# Mutating a minibinder against a HigA2-like protein

The target is a HigA2-like helix-turn-helix domain-containing protein.

Target sequence: MKKKIEYTESCGNVFADLGVDAPDEMLAKSRLALEVLKIIKNRKLTQAQAAKILDTDQSQISILKTGDCLQRFTFDRLLSWLTKLDRDVTLTVRHKPRNHESGLLEVSV

Starting binder sequence: MSPREKAKKQAQEIIRDFKEGSDEEKEEILFLIIDRGNINLAQGYYFLITAGEEKYSPKVDELLDRLLDATIEMFEKLNQ

This is the structural model for those sequences.
């Protein structure tokens, strides 16, 4: 029997908590996927309508709604889809702060 | 146990309990994630749970849709 679960111990990235390879990339991809899904929802697009705008098929929209998209879609595809949904995408590269051991990949929307 | 080791164990338990649980237990876990209201947890667990070839019952699929909708709503509030 399971009791109440505490989530206060997360580092803020569940992929990193689990030790998945490239967890920052997984988180960044999931945020891009979430932005595409948010636009589809807010415009009240059917999967058929979204597929037409994105120049793809409905099966790809179905994959987008699952975690399978994180392995099956590239950043390239997700960024392209955002521009087809009339989003300007700006990539900013800056120097790593001294307190980071390595460069950080982060998506902010 | 270090905070990082605790976080890993909790995440492993949540995924295991979800995948092995009955539809009712799956529902309870999904509502716990939604009620917590933390975008990083909701986003992470949603995509981890829905990856792979496992098929869920129509009832669980509906609840997963609700988690996705809740995650999108959390995401919008973050940008306010």
């Amino acid at each position: 029997m399971k009791k109440k679960i505490e989530y206060t111990e997360s580092c803020g990235n569940v992929f990193a908590d689990l030790g998945v390879d490239a967890p920052d990339e997984m988180l960044a991809k999931s945020r891009l996927a979430l932005e595409v899904l948010k636009i589809i929802k807010n415009r009240k697009l059917t999967q058929a309508q979204a597929a037409k705008i994105l120049d793809t098929d409905q099966s790809q929209i179905s994959i987008l709604k699952t975690g399978d998209c994180l392995q099956r879609f590239t950043f390239d595809r997700l960024l392209s889809w955002l521009t087809k949904l009339d989003r300007d995408v700006t990539l900013t590269v800056r120097h790593k702060p001294r307190n980071h051991e390595s460069g950080l990949l982060e998506v902010s929307v | 146990m270090s905070p990082r080791e605790k976080a890993k164990k909790q995440a492993q338990e949540i995924i295991r309990d979800f995948k092995e649980g009955s539809d009712e237990e799956k529902e309870e876990i999904l509502f716990l994630i939604i009620d917590r209201g933390n975008i990083n947890l909701a986003q992470g667990y949603y995509f981890l749970i829905t990856a792979g070839e496992e098929k869920y019952s129509p009832k669980v699929d509906e609840l997963l849709d609700r988690l996705l909708d809740a995650t999108i709503e959390m995401f919008e509030k973050l940008n306010q």

All structures and binding outcomes here are computational predictions, not measurements.

## K6->Y/L32->K

Binder K6, in helix 1, rests against target E9, while L32, in helix 2, grazes target Y7. What happens with a tyrosine and a lysine in their places?

The pair is predicted to impair binding severely. The binder docks differently, and neither new residue holds a steady contact. Losing a positive charge beside E9 may contribute.

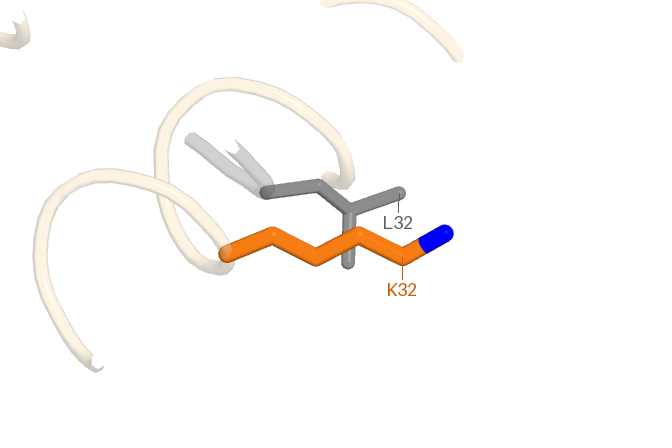
L32->K with the old binder overlaid on the new pose, old side chain gray and new orange; target residues, blue in close-ups, are too distant to appear. Dashes in these pictures mark polar contacts in a single prediction; some don't hold up in repeat predictions, and the text doesn't count them.

## K8->Q/F75->V

Binder K8 lies against target D17, and F75, in helix 4, covers target L34, E35 and V109. How do glutamine and valine compare?

Both are predicted to be tolerated, with no real gain, so the parent stays. Q8 still meets D17, while V75 reaches only L34, suggesting that the ring is dispensable.

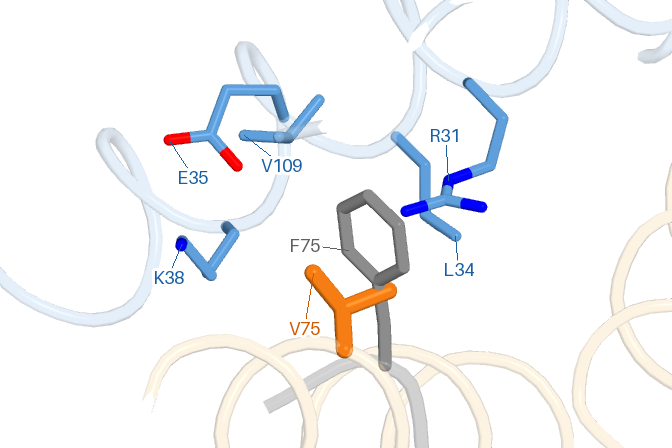
F75->V with target R31, L34, E35, K38 and V109.

## A7->R/I39->E

Binder A7 touches target E9, and I39, in helix 3, brushes target L34. What does charge do at these positions?

The calculation strongly disfavors this design. The pose changes: R7 has no lasting partner, and E39 only skims target L34 and K38. A carboxylate may be poorly suited to the greasy surroundings of L34.

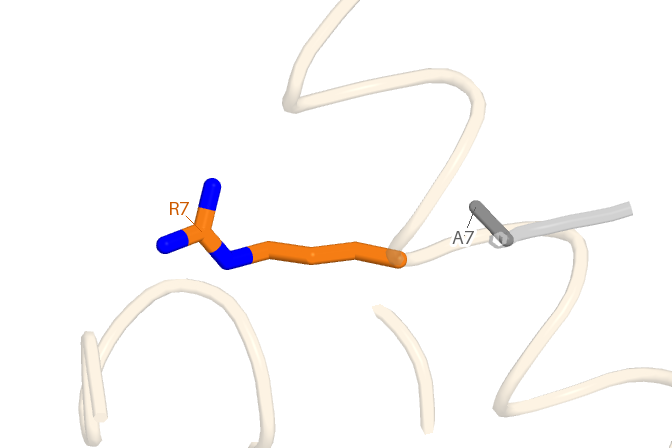
A7->R with the old binder overlaid on the new pose and no target residue near enough to draw.

## G52->Y/N79->L

The backbone of binder G52, in the loop after helix 3, hydrogen-bonds to target D68. N79, in helix 4, lightly touches target K38 and V109. How do larger, more hydrophobic residues fare?

They are predicted to be very damaging. The binder sits differently, with neither residue steadily engaged. Glycine allows backbone angles that tyrosine resists, so the loop may suffer.

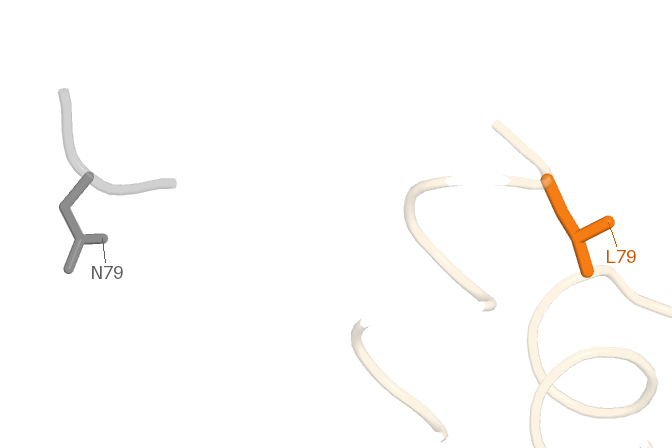
N79->L with the old binder overlaid on the new pose and no target residue in range.

## Q10->R/Y45->R

Binder Q10 hydrogen-bonds to the backbone of target E6 and leans on E9. Y45, in helix 3, lies against target V14. What follows when both become arginine?

Binding is predicted to weaken drastically, and no reliable pose emerges. A charge beside the nonpolar V14 is a plausible cause, though Q10->R could also contribute.

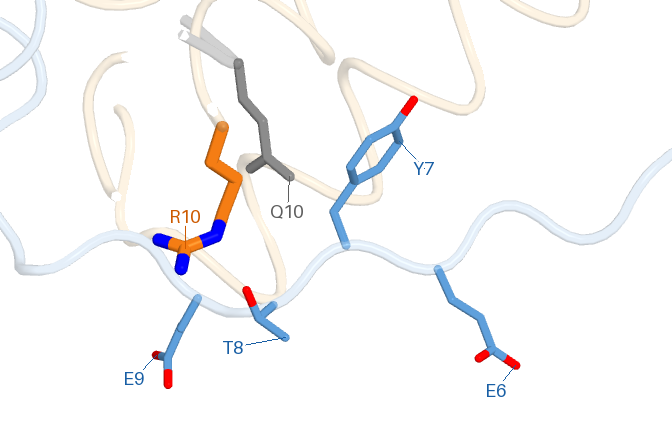
Q10->R with target E6, Y7, T8 and E9.

## F47->I/I72->V

Binder F47, in helix 3, nestles among target S30, L34, T66, G67 and L70. I72, in helix 4, meets target L37, K38 and K41. What is the effect of trimming both?

The change is predicted to destabilize the complex. The pose shifts, I47 keeps only L34 and L70, and V72 just grazes K38. The smaller side chains probably leave space unfilled.

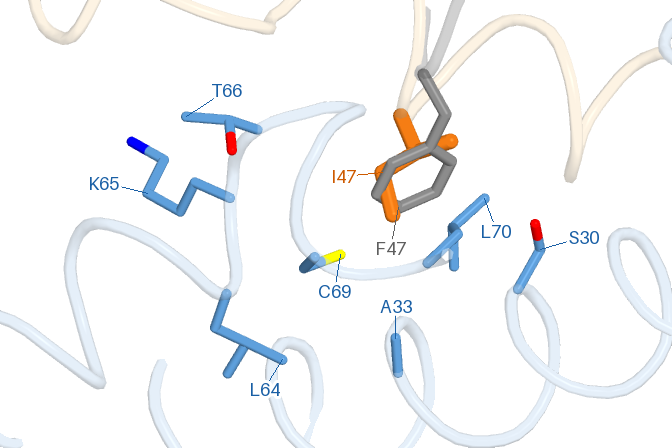
F47->I with target S30, A33, L64, K65, T66, C69 and L70.

## D17->L/Q43->H

Binder D17 has no steady target partner. Q43, in helix 3, hydrogen-bonds to target S30 and lies along S30, R31 and L34. How do leucine and histidine do here?

This design is predicted to impair binding greatly. L17 finds target M1, and H43 keeps the hydrogen bond but loses R31. Binder I72 also leaves target L37 and K41, so the rigid ring may unsettle neighboring helix 4.

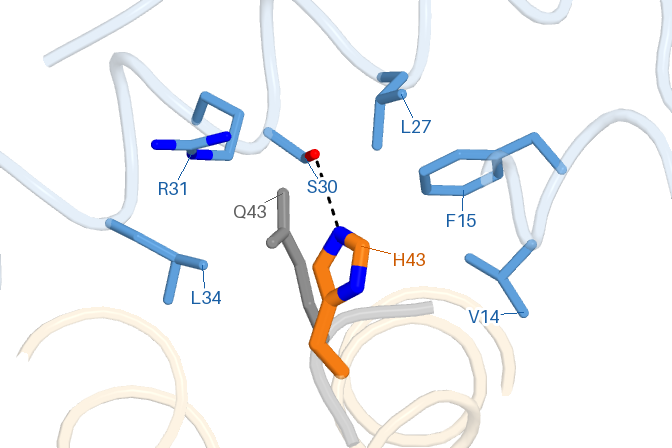
Q43->H with target V14, F15, L27, S30, R31 and L34.

## A7->R/F47->L

Binder A7 borders target E9, and F47 spans the patch around target L34 and L70. What does arginine achieve when paired with a leucine at 47?

The combination is disfavored by the calculation. R7 touches target E9 and S10 and forms a salt bridge with target D17, but L47 retains only G67. The new ion pair apparently cannot repay the loss of the ring.

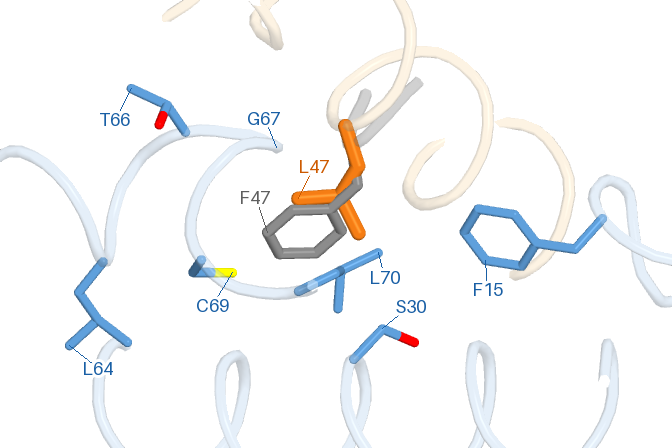
F47->L with target F15, S30, L64, T66, G67, C69 and L70.

## L48->I/F75->S

Binder L48, in helix 3, contacts target V14, F15 and L18, while F75 covers target L34, E35 and V109. What comes of an isomer at one site and a small polar residue at the other?

The pair is predicted to improve binding and becomes the parent. I48 keeps F15 and L18, and S75 only brushes target L34 and K38. Contacts are lost, so they do not explain the gain, and neither mutation can be credited alone.

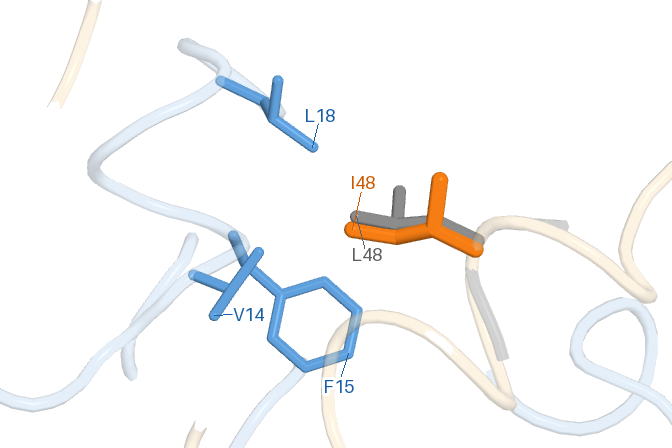
L48->I with target V14, F15 and L18.

## Y45->R/S75->Q

Binder Y45 still rests on target V14, and S75 skims target L34 and K38. How does arginine at 45 behave alongside glutamine at 75?

The calculation disfavors it heavily and finds no dependable pose. Both designs carrying Y45->R end this way, which points toward a need for the tyrosine.

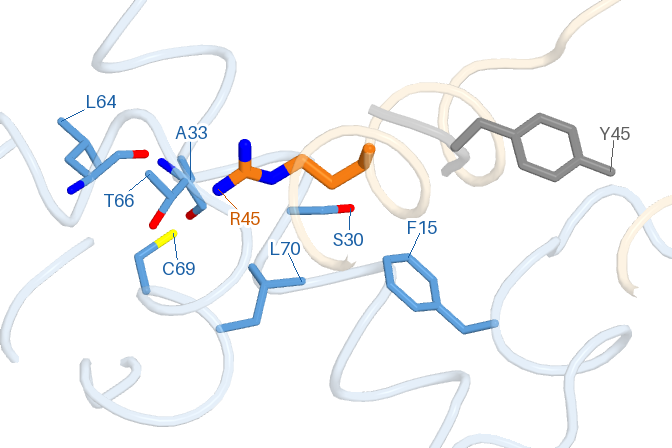
Y45->R overlaid on the parent's pose, with target F15, S30, A33, L64, T66, C69 and L70.

## Q10->W/I72->Q

In this parent, binder Q10 hydrogen-bonds to the backbone of target E6 and touches Y7, while I72 meets target K38. What if the polar site turns aromatic and the nonpolar site polar?

A large loss of binding is predicted. W10 lies against target E6 and T8 without the hydrogen bond, and Q72 stays beside K38. The missing bond or the reduced hydrophobicity at 72 could be responsible.

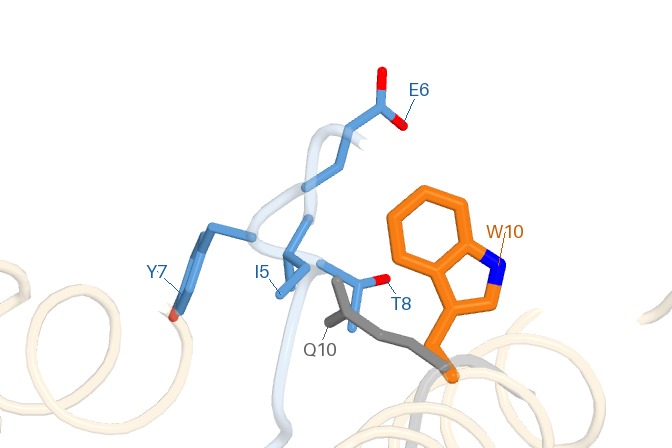
Q10->W with target I5, E6, Y7 and T8.

## A51->S/D65->S

Binder A51, in the loop, touches target G67, and D65, in helix 4, grazes target K65. What difference do two serines make?

Predicted binding is essentially unchanged, and the parent is kept. S51 preserves the G67 contact, probably because it is also small, while S65 gives up only a marginal one.

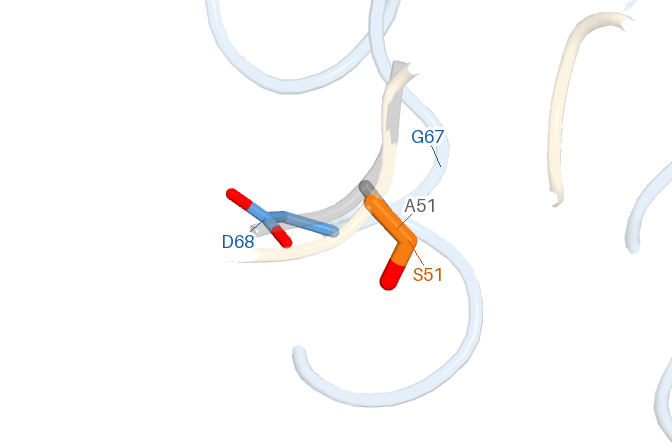
A51->S with target G67 and D68.

## N40->H/T50->L

Near opposite ends of helix 3, binder N40 sits against target G12, and T50 touches target T66 and hydrogen-bonds to the backbone of G67. How are histidine and leucine received?

They are predicted to destabilize the complex substantially. H40 hydrogen-bonds to target R31 but leaves G12. L50 touches target K65 and T66 but has no hydroxyl to offer G67. Binder Y46 also loses its bond to the K65 backbone, suggesting that this polar anchorage is disrupted.

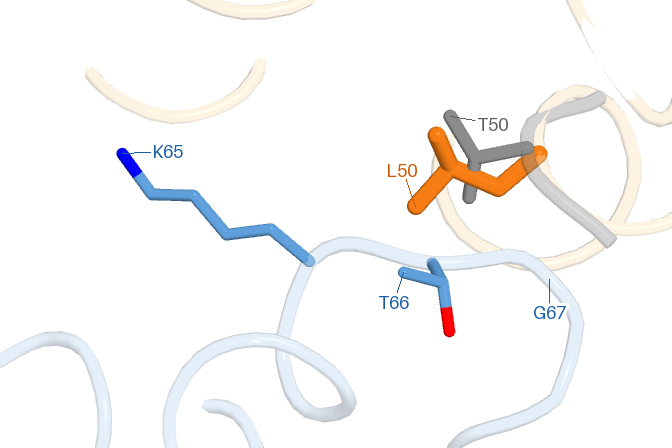
T50->L with target K65, T66 and G67.

## N40->D/Q43->L

Binder N40 adjoins target G12, while Q43 hydrogen-bonds to target S30 and lies against S30 and R31. What happens when one amide becomes an acid and the other a hydrocarbon?

These mutations are predicted to strengthen binding, and both are carried forward. D40 keeps G12 and forms a salt bridge with R31. L43 gives up the hydrogen bond but covers S30, R31 and L34, and binder S75 now hydrogen-bonds to target K38. Charge pairing and nonpolar packing may both help.

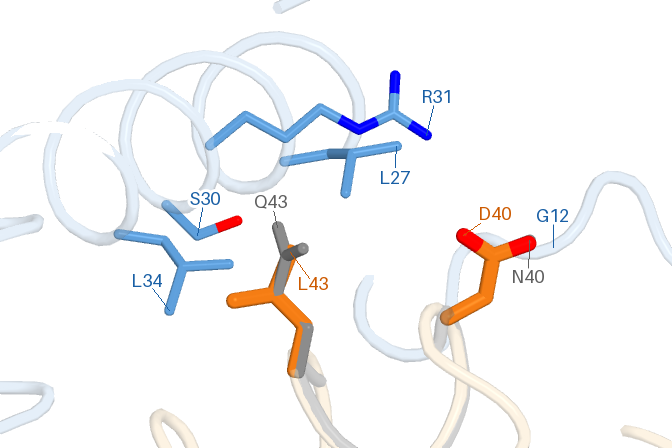
Q43->L and N40->D with target G12, L27, S30, R31 and L34.

## I15->W/I29->V

Binder I15, in helix 1, touches target L18, whereas I29, in helix 2, has no steady target contact. What does enlarging one and shrinking the other do?

The calculation shows no clear preference, so the parent remains. W15 still meets L18, and V29 stays unengaged. Binder A11 loses L18 as Y45 gains it, so the packing may simply be redistributed.

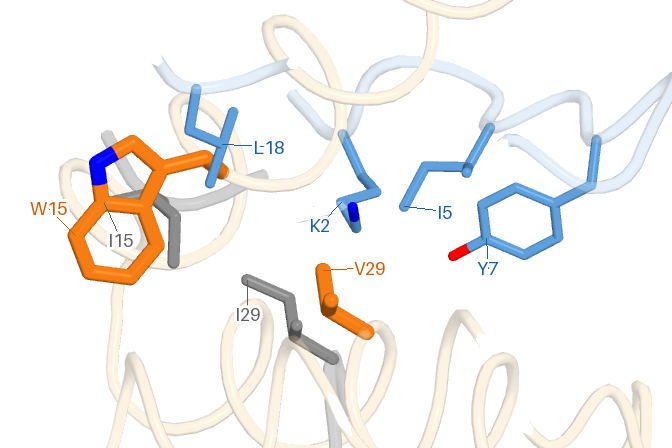
I15->W and I29->V with target K2, I5, Y7 and L18.

## Q10->F/L43->W

Binder Q10 now only brushes target E6 and T8, while L43 covers target S30, R31 and L34. How does the interface respond to two aromatics?

The design is predicted to be highly damaging. F10 reaches target I5, but W43 keeps only L34, and binder L68 loses target L37. Like histidine, tryptophan may be the wrong shape for position 43.

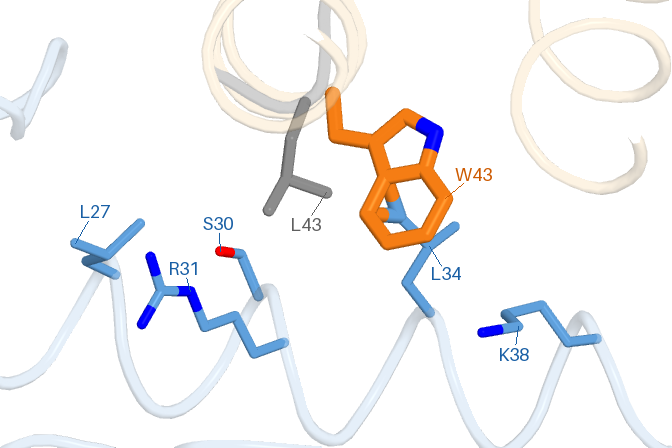
L43->W with target L27, S30, R31, L34 and K38.

## P3->Y/L32->E

Binder P3, early in helix 1, touches target E9, and L32 meets target I5. What do tyrosine and glutamate change?

They are predicted to be tolerated without benefit and are not retained. Y3 skims E9, and E32 still contacts I5. Position 32 therefore seems not to require a hydrophobic residue.

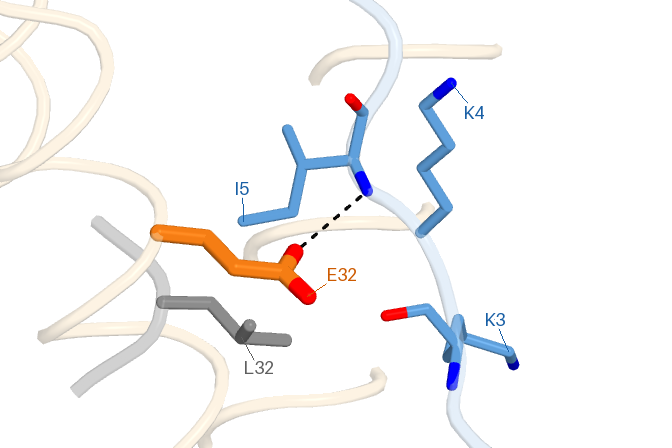
L32->E with target K3, K4 and I5.

## Y45->H/F47->I

Binder Y45 lies on target V14, and F47 sits among target S30, T66, G67 and L70. What results from replacing both?

Binding is predicted to weaken sharply, with no trustworthy pose. The earlier F47->I design still docked, so losing the tyrosine probably adds to the harm, although the parent differs too.

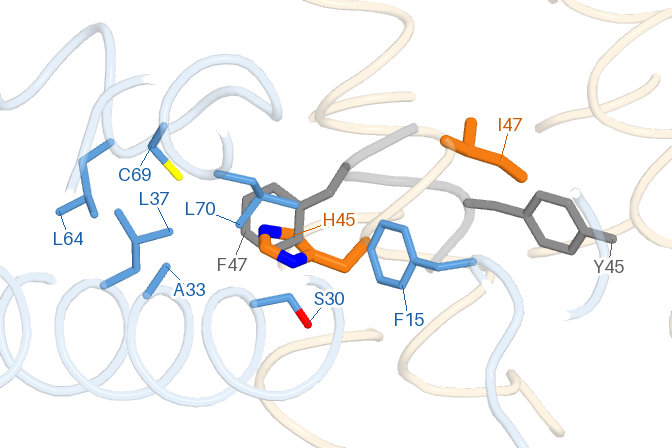
F47->I and Y45->H overlaid on the parent's pose, with target F15, S30, A33, L37, L64, C69 and L70.

## What does this target want from a binder?

The best design carries N40->D/Q43->L/L48->I/F75->S. It is predicted to bind far better than the start, with a confidently modelled interface.

Final binder sequence: MSPREKAKKQAQEIIRDFKEGSDEEKEEILFLIIDRGNIDLALGYYFIITAGEEKYSPKVDELLDRLLDATIEMSEKLNQ

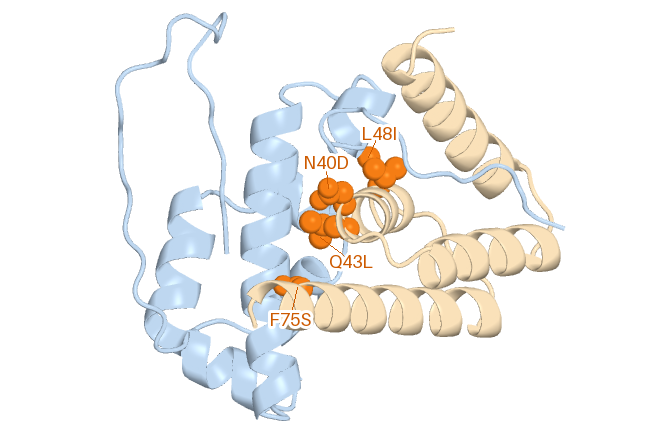
The final complex, target pale blue and binder pale orange, with side chains that differ from the start as orange spheres.

Since mutations come in pairs, preferences at single positions are inferences. The predictions favor an interface carried by binder helix 3: an acid at 40 facing target R31, leucine at 43 over target S30, R31 and L34, tyrosine at 45 against target V14, phenylalanine at 47 by target T66, G67 and L70, and isoleucine at 48 on target F15 and L18. They also favor keeping binder T50 and G52, which hydrogen-bond to target G67 and D68.

In helix 4, the favored design has isoleucine at 72 against target L37, K38 and K41, and a small serine at 75 bonding to K38. Binder positions 3, 8, 15, 29, 51 and 65 appear more forgiving.

The calculations argue against rings at binder position 43, smaller side chains at 47, arginine or histidine at 45, and bulky replacements at 10, 50 or 52.